# Shaping a minibinder against staphylococcal immunodominant antigen B

The starting design is a 79-residue minibinder that lays two helices across a sheet of the target, immunodominant antigen B from Staphylococcus, and runs its first strand along the target's backbone.

Target sequence: MKKFAKAMVVGGITLGTVLGFNVTEHNGVSNEAHAQTQTSQGYHYHYQGYTKSGGEFVLNHTFYKALKAGNVTFNGIKVNDQYQNGTSTTTKYDQTFNQVKGNTAAMIDFKVAPKKVSLEQVKDVYGDHYQYQQPLSKKQADKTEGLYGYTVGKGHITFHVTDGYVDHVTVS

Starting binder: DEVLRLEGKLDDIDTYLEVRDGLLYLKLVSENSEIEIIVPINATSNEIYQAVKKKLNKHPEFKFYFHIIYFVLASYLKQ

Structure prediction before any mutation:
Amino acid sequence: MKKFAKAMVVGGITLGTVLGFNVTEHNGVSNEAHAQTQTSQGYHYHYQGYTKSGGEFVLNHTFYKALKAGNVTFNGIKVNDQYQNGTSTTTKYDQTFNQVKGNTAAMIDFKVAPKKVSLEQVKDVYGDHYQYQQPLSKKQADKTEGLYGYTVGKGHITFHVTDGYVDHVTVS
Amino acid sequence: DEVLRLEGKLDDIDTYLEVRDGLLYLKLVSENSEIEIIVPINATSNEIYQAVKKKLNKHPEFKFYFHIIYFVLASYLKQ
């Protein structure tokens, strides 16, 4: 079971995947990953602070894997679509959480710094299998504008893109 | 009286946004199906989430797009 779980439900829980990531401290991921009990714990990402002056963390490999596992936390609130039981909206730092109950929320909305995260960087990390919403406007729009939505295992992330750069993100 | 009307596309689905009489209307039109989600212009994020969830639960052909449909409504109302 642990070996199988370390092979990962999403193919990313394998022996080596999680740990290639910082495992140099442990002399190689594949070997300690047979203790792959660590990988059965899943990937986690805990973001702290404001997002408006940054946002590059969404491109981080550990963030991606934590999103896929449904294990992303923002400022103490765990966020995933499964947490639909809440009924309140809460603002912490510069982020808005909806369907909040205790320390869980179904969704988070936040702004990021202009020109820090490009659409091309998003596609490099998240791939080309996205949902695309053209800007709602009276003018024809091109692909440097609009919403790019990704389902990533158990998680979802949507990027609002203007002039080829991300300015607003929703995670669930 | 005056109707703001905008249009776009969600993949191959035509999308139309109107604001009238204090309500925001988002219509999605595919080849074989059509739905409309209506929220007050002062809807909270939770109210938007529930409105989209309720409509899409009855229309599984659009459920794949739940999160982006939510974002369309939420981002417009934050303006």
């Amino acid at each position: 079971m642990k070996k199988f779980a370390k092979a990962m439900v999403v193919g990313g829980i394998t022996l080596g995947t999680v740990l290639g990531f910082n495992v140099t401290e442990h002399n190689g991921v594949s070997n300690e990953a047979h203790a792959q009990t660590q990988t059965s714990q899943g990937y986690h990402y805990h973001y702290q602070g404001y997002t408006k002056s940054g946002g590059e963390f969404v491109l981080n490999h550990t963030f991606y894997k934590a999103l896929k596992a449904g294990n992303v936390t923002f400022n103490g609130i765990k966020v995933n679509d499964q947490y639909q039981n809440g009924t309140s909206t809460t603002t912490k730092y510069d982020q808005t959480f909806n369907q909040v109950k205790g320390n869980t929320a179904a969704m988070i909305d936040f702004k990021v710094a202009p020109k820090k995260v490009s659409l091309e960087q998003v596609k490099d990390v998240y791939g080309d299998h996205y949902q695309y919403q053209q800007p709602l406007s009276k003018k024809q729009a091109d692909k440097t504008e609009g919403l790019y939505g990704y389902t990533v295992g158990k998680g979802h992330i949507t990027f609002h893109v203007t002039d080829g750069y991300v300015d607003h993100v929703t995670v669930s | 009286d005056e109707v703001l009307r905008l249009e776009g596309k969600l993949d191959d689905i035509d999308t139309y946004l109107e604001v009238r009489d204090g309500l925001l209307y988002l219509k999605l039109v595919s080849e074989n199906s059509e739905i409309e989600i209506i929220v007050p212009i002062n809807a909270t994020s939770n109210e938007i989430y529930q409105a989209v969830k309720k409509k899409l639960n009855k229309h599984p052909e659009f459920k794949f797009y739940f999160h982006i449909i939510y974002f369309v409504l939420a981002s417009y109302l934050k303006q």

Binder residues 7, 9 and 11 form backbone hydrogen bonds with target Ser137, Gln134 and Tyr132. In helix 1, the binder's Asn46 and Tyr49 meet the region around target Gln99. Helix 2 lies across the sheet, from target Asp81 to Gln133.

Every structure and outcome here is computed, and no affinity has been measured. All mutations are in the binder, and each variant is built on and compared with the incumbent, the best design so far.

## Helix 2 and the strand pairing

What happens with Phe64→Glu and Phe71→Tyr together?

Result: A predicted gain, making this variant the incumbent. Glu64, in a loop, keeps the backbone hydrogen bond to target Gln131 but gives up the ring's packing there. Tyr71, in helix 2, still covers target Leu147, Thr158, His160, His168 and Thr170, though no longer Val169. More polar side chains may suit these largely polar surroundings, but neither mutation can be credited alone.

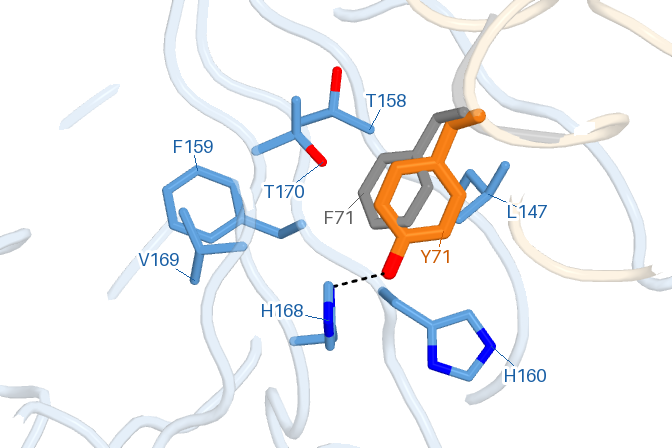
Phe71→Tyr near target Leu147, Thr158, His160, His168 and Thr170, with the old side chain gray, the new one orange and target residues blue. Dashes in these pictures mark polar contacts in a single prediction; a bond that most other predictions lack is treated as absent in the text.

How does Lys9→Asn fare in the first strand?

Result: The prediction is a loss, so Lys9 stays. Asparagine makes the same backbone bonds to target Gln133 and Gln134 and still rests against Gln134. The contacts do not explain the drop, although asparagine's weaker preference for strands could contribute.

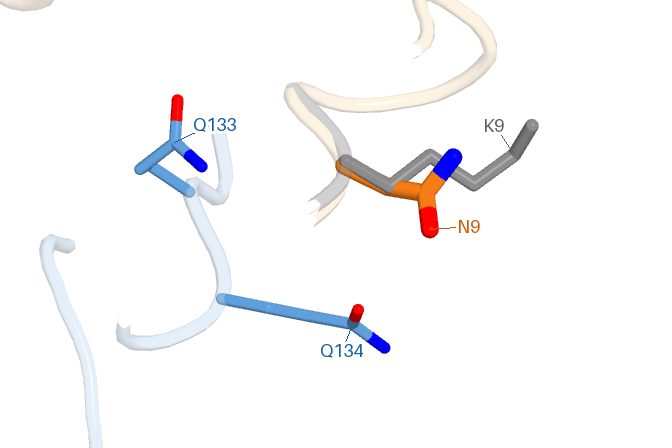
Lys9→Asn beside target Gln133 and Gln134.

What does Tyr71→Ser do?

Result: It brings a predicted gain, and Ser71 is carried forward. Serine gives up target Leu147, His160 and His168, stays against Thr158 and hydrogen-bonds to Thr170. Elsewhere, binder Ser45 and Gln50 gain bonds to target Asn98 and Gln99, and binder Phe66 meets target Met107. Bonds from binder Tyr49 and His67 to target Asp81 and Ser172 disappear. Removing the ring may let the helices settle more comfortably on the sheet.

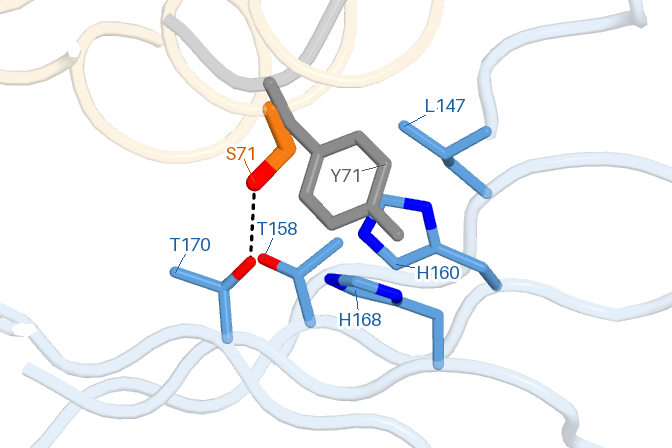
Tyr71→Ser among target Leu147, Thr158, His160, His168 and Thr170.

Does Leu6→Gln matter?

Result: Predicted binding is essentially unchanged, and Leu6 remains. Either side chain lies against target Leu136 and Ser137, so this strand position seems not to require a hydrophobic residue. Binder Tyr76 also loses its hold on target Leu136, at no apparent net cost.

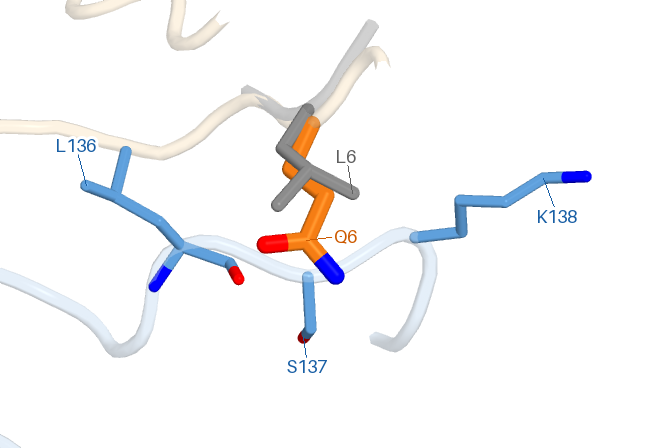
Leu6→Gln near target Leu136, Ser137 and Lys138.

What follows from Ser71→Gln?

Result: A predicted loss leaves serine in place. Glutamine keeps the hydrogen bond to target Thr170 and reaches Leu147. The bonds to target Asp81 and Ser172 return while binder Phe66 leaves target Met107, partly reversing the rearrangement seen with serine. The Thr170 bond is evidently not enough, and small size probably matters.

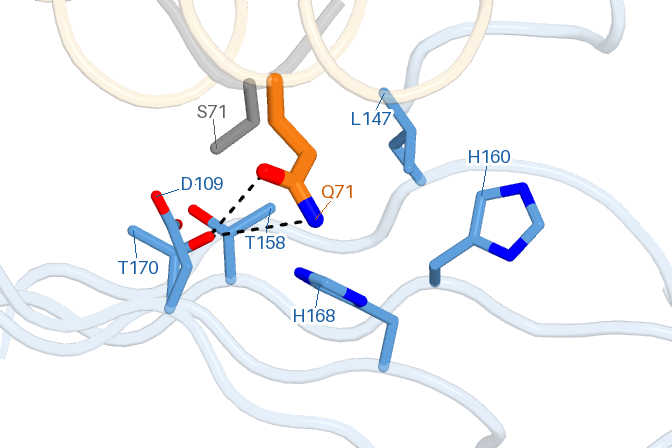
Ser71→Gln near target Leu147, Thr158 and Thr170.

## The first strand and the end of helix 2

How do Gly8→Lys, Lys9→Glu, Ser75→Ala and Tyr76→Leu fare together?

Result: The predicted loss is large, and the variant is dropped. No reliable bound arrangement emerges, so its contacts are unknown. In the incumbent, Gly8 skirts target residues 133–136, Lys9 pairs with target Gln134, Ser75 grazes target His160, and Tyr76 bonds to the backbone of target Leu136. A lysine replacing glycine might crowd the strand pairing, but any of the mutations could be responsible.

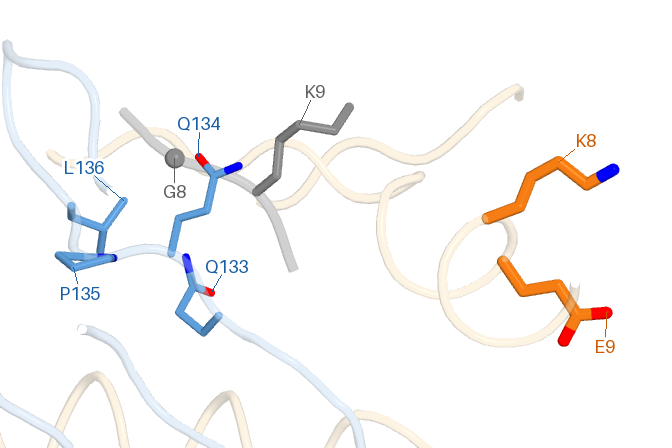
Gly8→Lys and Lys9→Glu laid onto the earlier design's pose, beside target Gln133, Gln134, Pro135 and Leu136.

What is the effect of Arg5→His?

Result: The prediction hardly moves, and Arg5 is kept. Both residues only brush target Lys138, so removing most of the positive charge at this fringe of the first strand seems unimportant.

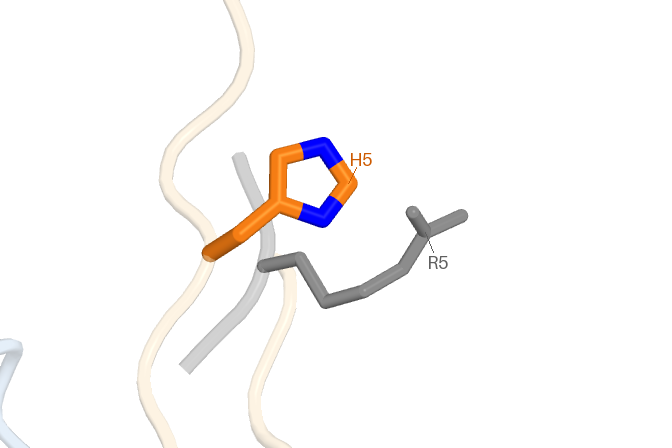
Arg5→His, with no target residue close enough to be drawn.

What comes of Leu4→Glu, Thr44→Asp, Ala74→Phe and Tyr76→Gln?

Result: Together they give a predicted gain, and all four enter the incumbent. Ala74 had no lasting contact, whereas Phe74 reaches from helix 2 to target Asp109 and His168. Gln76 surrenders tyrosine's packing and hydrogen bond at target Leu136. Position 4 stays clear of the target, and position 44 still just grazes target Thr89. The added surface at 74 is a plausible contributor, but it is not tested alone.

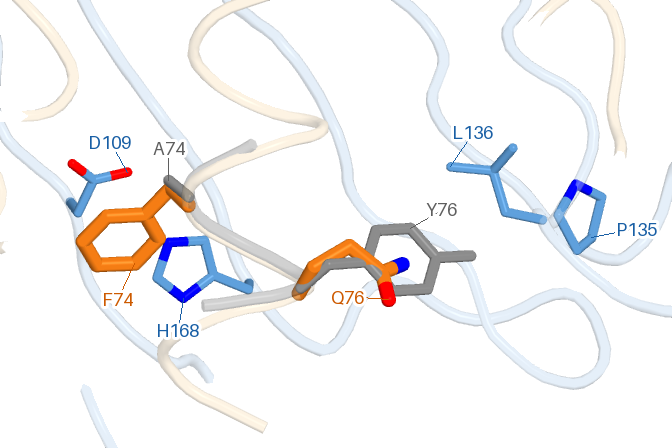
Ala74→Phe and Tyr76→Gln with target Asp109, Pro135, Leu136 and His168.

And Ile13→Thr, Leu24→Ala, Asp44→Thr and Ser71→Tyr?

Result: This combination suffers a large predicted loss and is discarded. Tyr71 trades serine's contacts with target Thr158 and Thr170 for Leu147, His160 and a hydrogen bond to His168. Binder Lys9 and Asn46 each lose a backbone bond, and position 44 drifts from target Thr89. Bulk at 71 fits the earlier comparisons as a cause. However, positions 13 and 24 have no stable target contact, and shrinking these hydrophobic strand residues may weaken the binder's own fold.

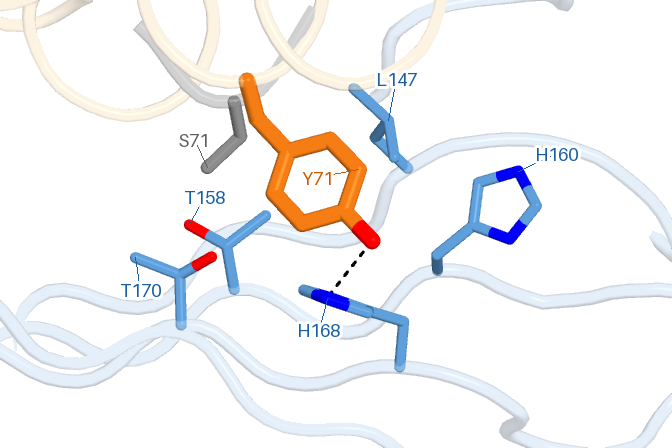
Ser71→Tyr among target Leu147, Thr158, His160, His168 and Thr170.

## Helix 2 and the target's Gln131 strand

What changes with Ile68→Leu and Phe74→Arg?

Result: Neither a gain nor a loss is predicted, so the incumbent stands. Leu68 holds target Gln131 and Leu147 but releases Tyr132 and Gln133. Arg74 forms a salt bridge with target Asp109 and leaves His168, while binder Ser71 loses its bond to target Thr170. Charge pairing may substitute for aromatic packing at 74, or the effects may offset each other.

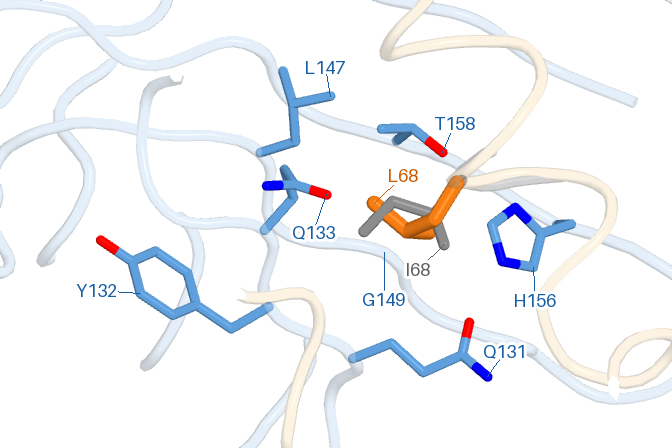
Ile68→Leu near target Gln131, Tyr132, Gln133 and Leu147.

How does the binder respond to Glu7→Thr, Lys9→Gln, Asp11→Asn and Tyr70→Asn?

Result: These mutations produce a predicted loss and are not kept. Positions 7, 9 and 11 preserve their backbone pairing, although Asn11 no longer rests on target Gln131. Tyr70 had hydrogen-bonded to target Asn98 and Asp109 and lain against Met107 and Thr170. The shorter Asn70 retains only Met107. That lost reach is a likely cause, though the other mutations may share in it.

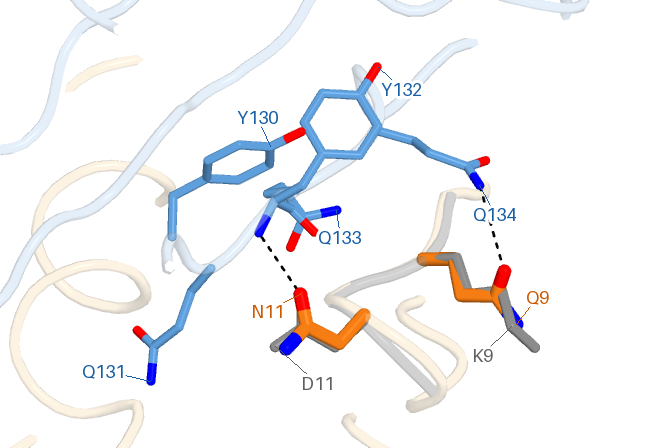
Lys9→Gln and Asp11→Asn along target Gln131, Tyr132, Gln133 and Gln134.

What about Ile68→Val alone?

Result: The two designs are predicted to be about level, and Ile68 stays. Like leucine, valine keeps target Gln131 and Leu147 while letting go of Tyr132 and Gln133. Those outer contacts therefore seem dispensable for this side chain.

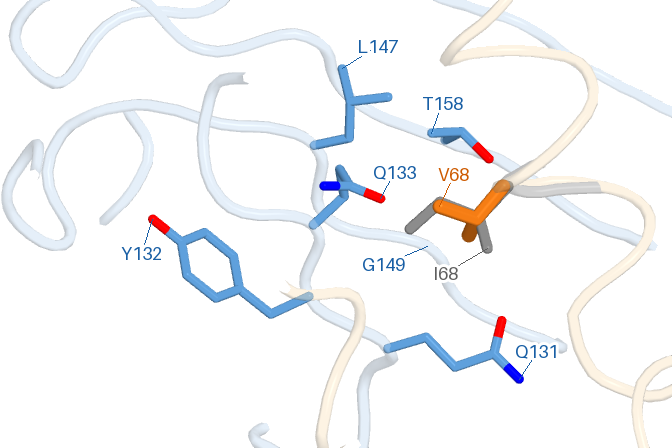
Ile68→Val near target Gln131, Tyr132, Gln133 and Leu147.

## Around target Gln133 and Leu136

What do Leu10→Trp and Val72→Arg do?

Result: A large loss is predicted, and the incumbent is retained. Both original residues lie against target Gln133, as does Trp10. Arg72 extends from helix 2 to target Leu136 and Leu147, and hydrogen-bonds to Gln133 and the backbone of Gln134. Meanwhile, binder Lys9 loses its backbone bonds to that same Gln134. The larger side chains may pry the strands apart, which the new contacts seemingly cannot repay.

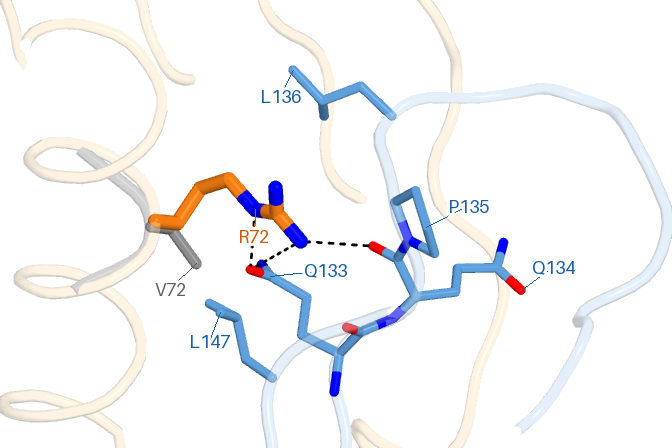
Val72→Arg near target Gln133, Gln134, Leu136 and Leu147.

How does Leu17→Lys behave in the second strand?

Result: It makes no real predicted difference, and Leu17 remains. Lysine also lies on target Leu136, presumably using its hydrocarbon stem much as leucine uses its branches. Binder Gln76 gains contact with target Leu136, while binder Lys9 loses one backbone bond to target Gln134.

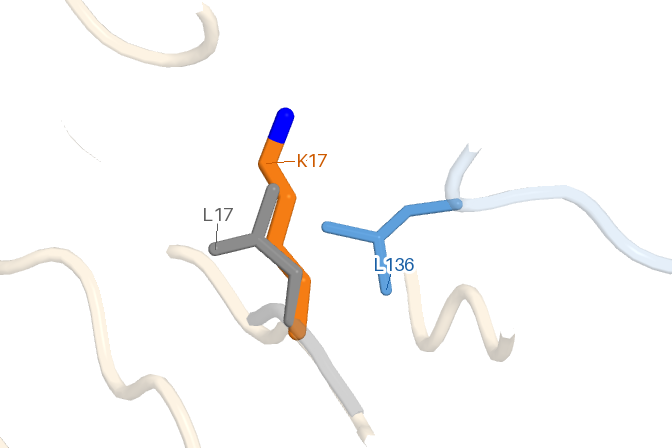
Leu17→Lys beside target Leu136.

What is the outcome of Asp11→Ser, Asn46→Leu, Ile68→Met and Val72→Ala?

Result: The variant shows a predicted loss and is set aside. Leu46 touches target Ser88 and Thr89 but lacks asparagine's hydrogen bonds to Thr87, Thr89 and Gln99. Ser11 keeps only its backbone pairing with target Tyr132. Met68 matches isoleucine's contacts, and Ala72 moves from target Gln133 to Leu136. The binder shifts, breaking the backbone pairing of its Glu7 and Lys9. Losing polar anchors at both sites plausibly matters, but the individual effects cannot be separated.

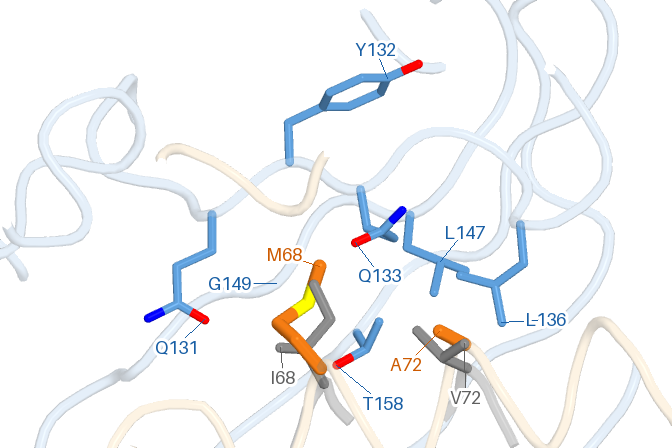
Ile68→Met and Val72→Ala near target Gln131, Gln133, Leu136 and Leu147.

## What this target wants from a binder

The best design carries Leu4→Glu, Thr44→Asp, Phe64→Glu, Phe71→Ser, Ala74→Phe and Tyr76→Gln. It shows a large predicted gain over the start, with a confidently modelled interface.

Final binder: DEVERLEGKLDDIDTYLEVRDGLLYLKLVSENSEIEIIVPINADSNEIYQAVKKKLNKHPEFKEYFHIIYSVLFSQLKQ

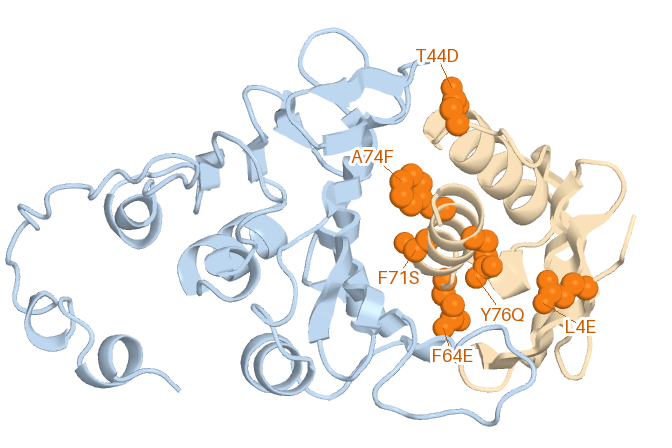
The final complex, with the target pale blue, the binder pale orange and side chains that differ from the start as orange spheres.

The predictions favor intact backbone pairing from binder positions 7, 9 and 11 to target Ser137, Gln134 and Tyr132, with lysine preferred over asparagine at 9. On the sheet, they favor a small polar serine at binder position 71, facing target Thr158 and Thr170, over tyrosine or glutamine.

Evidence from combined mutations supports keeping the hydrogen-bonding binder residues Asn46, near target Thr87 and Gln99, and Tyr70, near target Asn98 and Asp109. It also suggests that binder position 74 benefits from reaching target Asp109, with phenylalanine or perhaps arginine. Binder Tyr49 and His67 lie on the sheet near target Met107 but are never varied. Position 68 accepts a branched hydrophobic side chain against target Gln131 and Leu147, and positions 5, 6 and 17 tolerate the polar replacements tried.

The predictions argue against bulk at 71 and, less directly, against enlarging positions 8, 10 and 72 beside the paired strands or trimming the binder's hydrophobic residues 13 and 24. Extra side-chain contacts appear to be worth little if they disturb the strand pairing.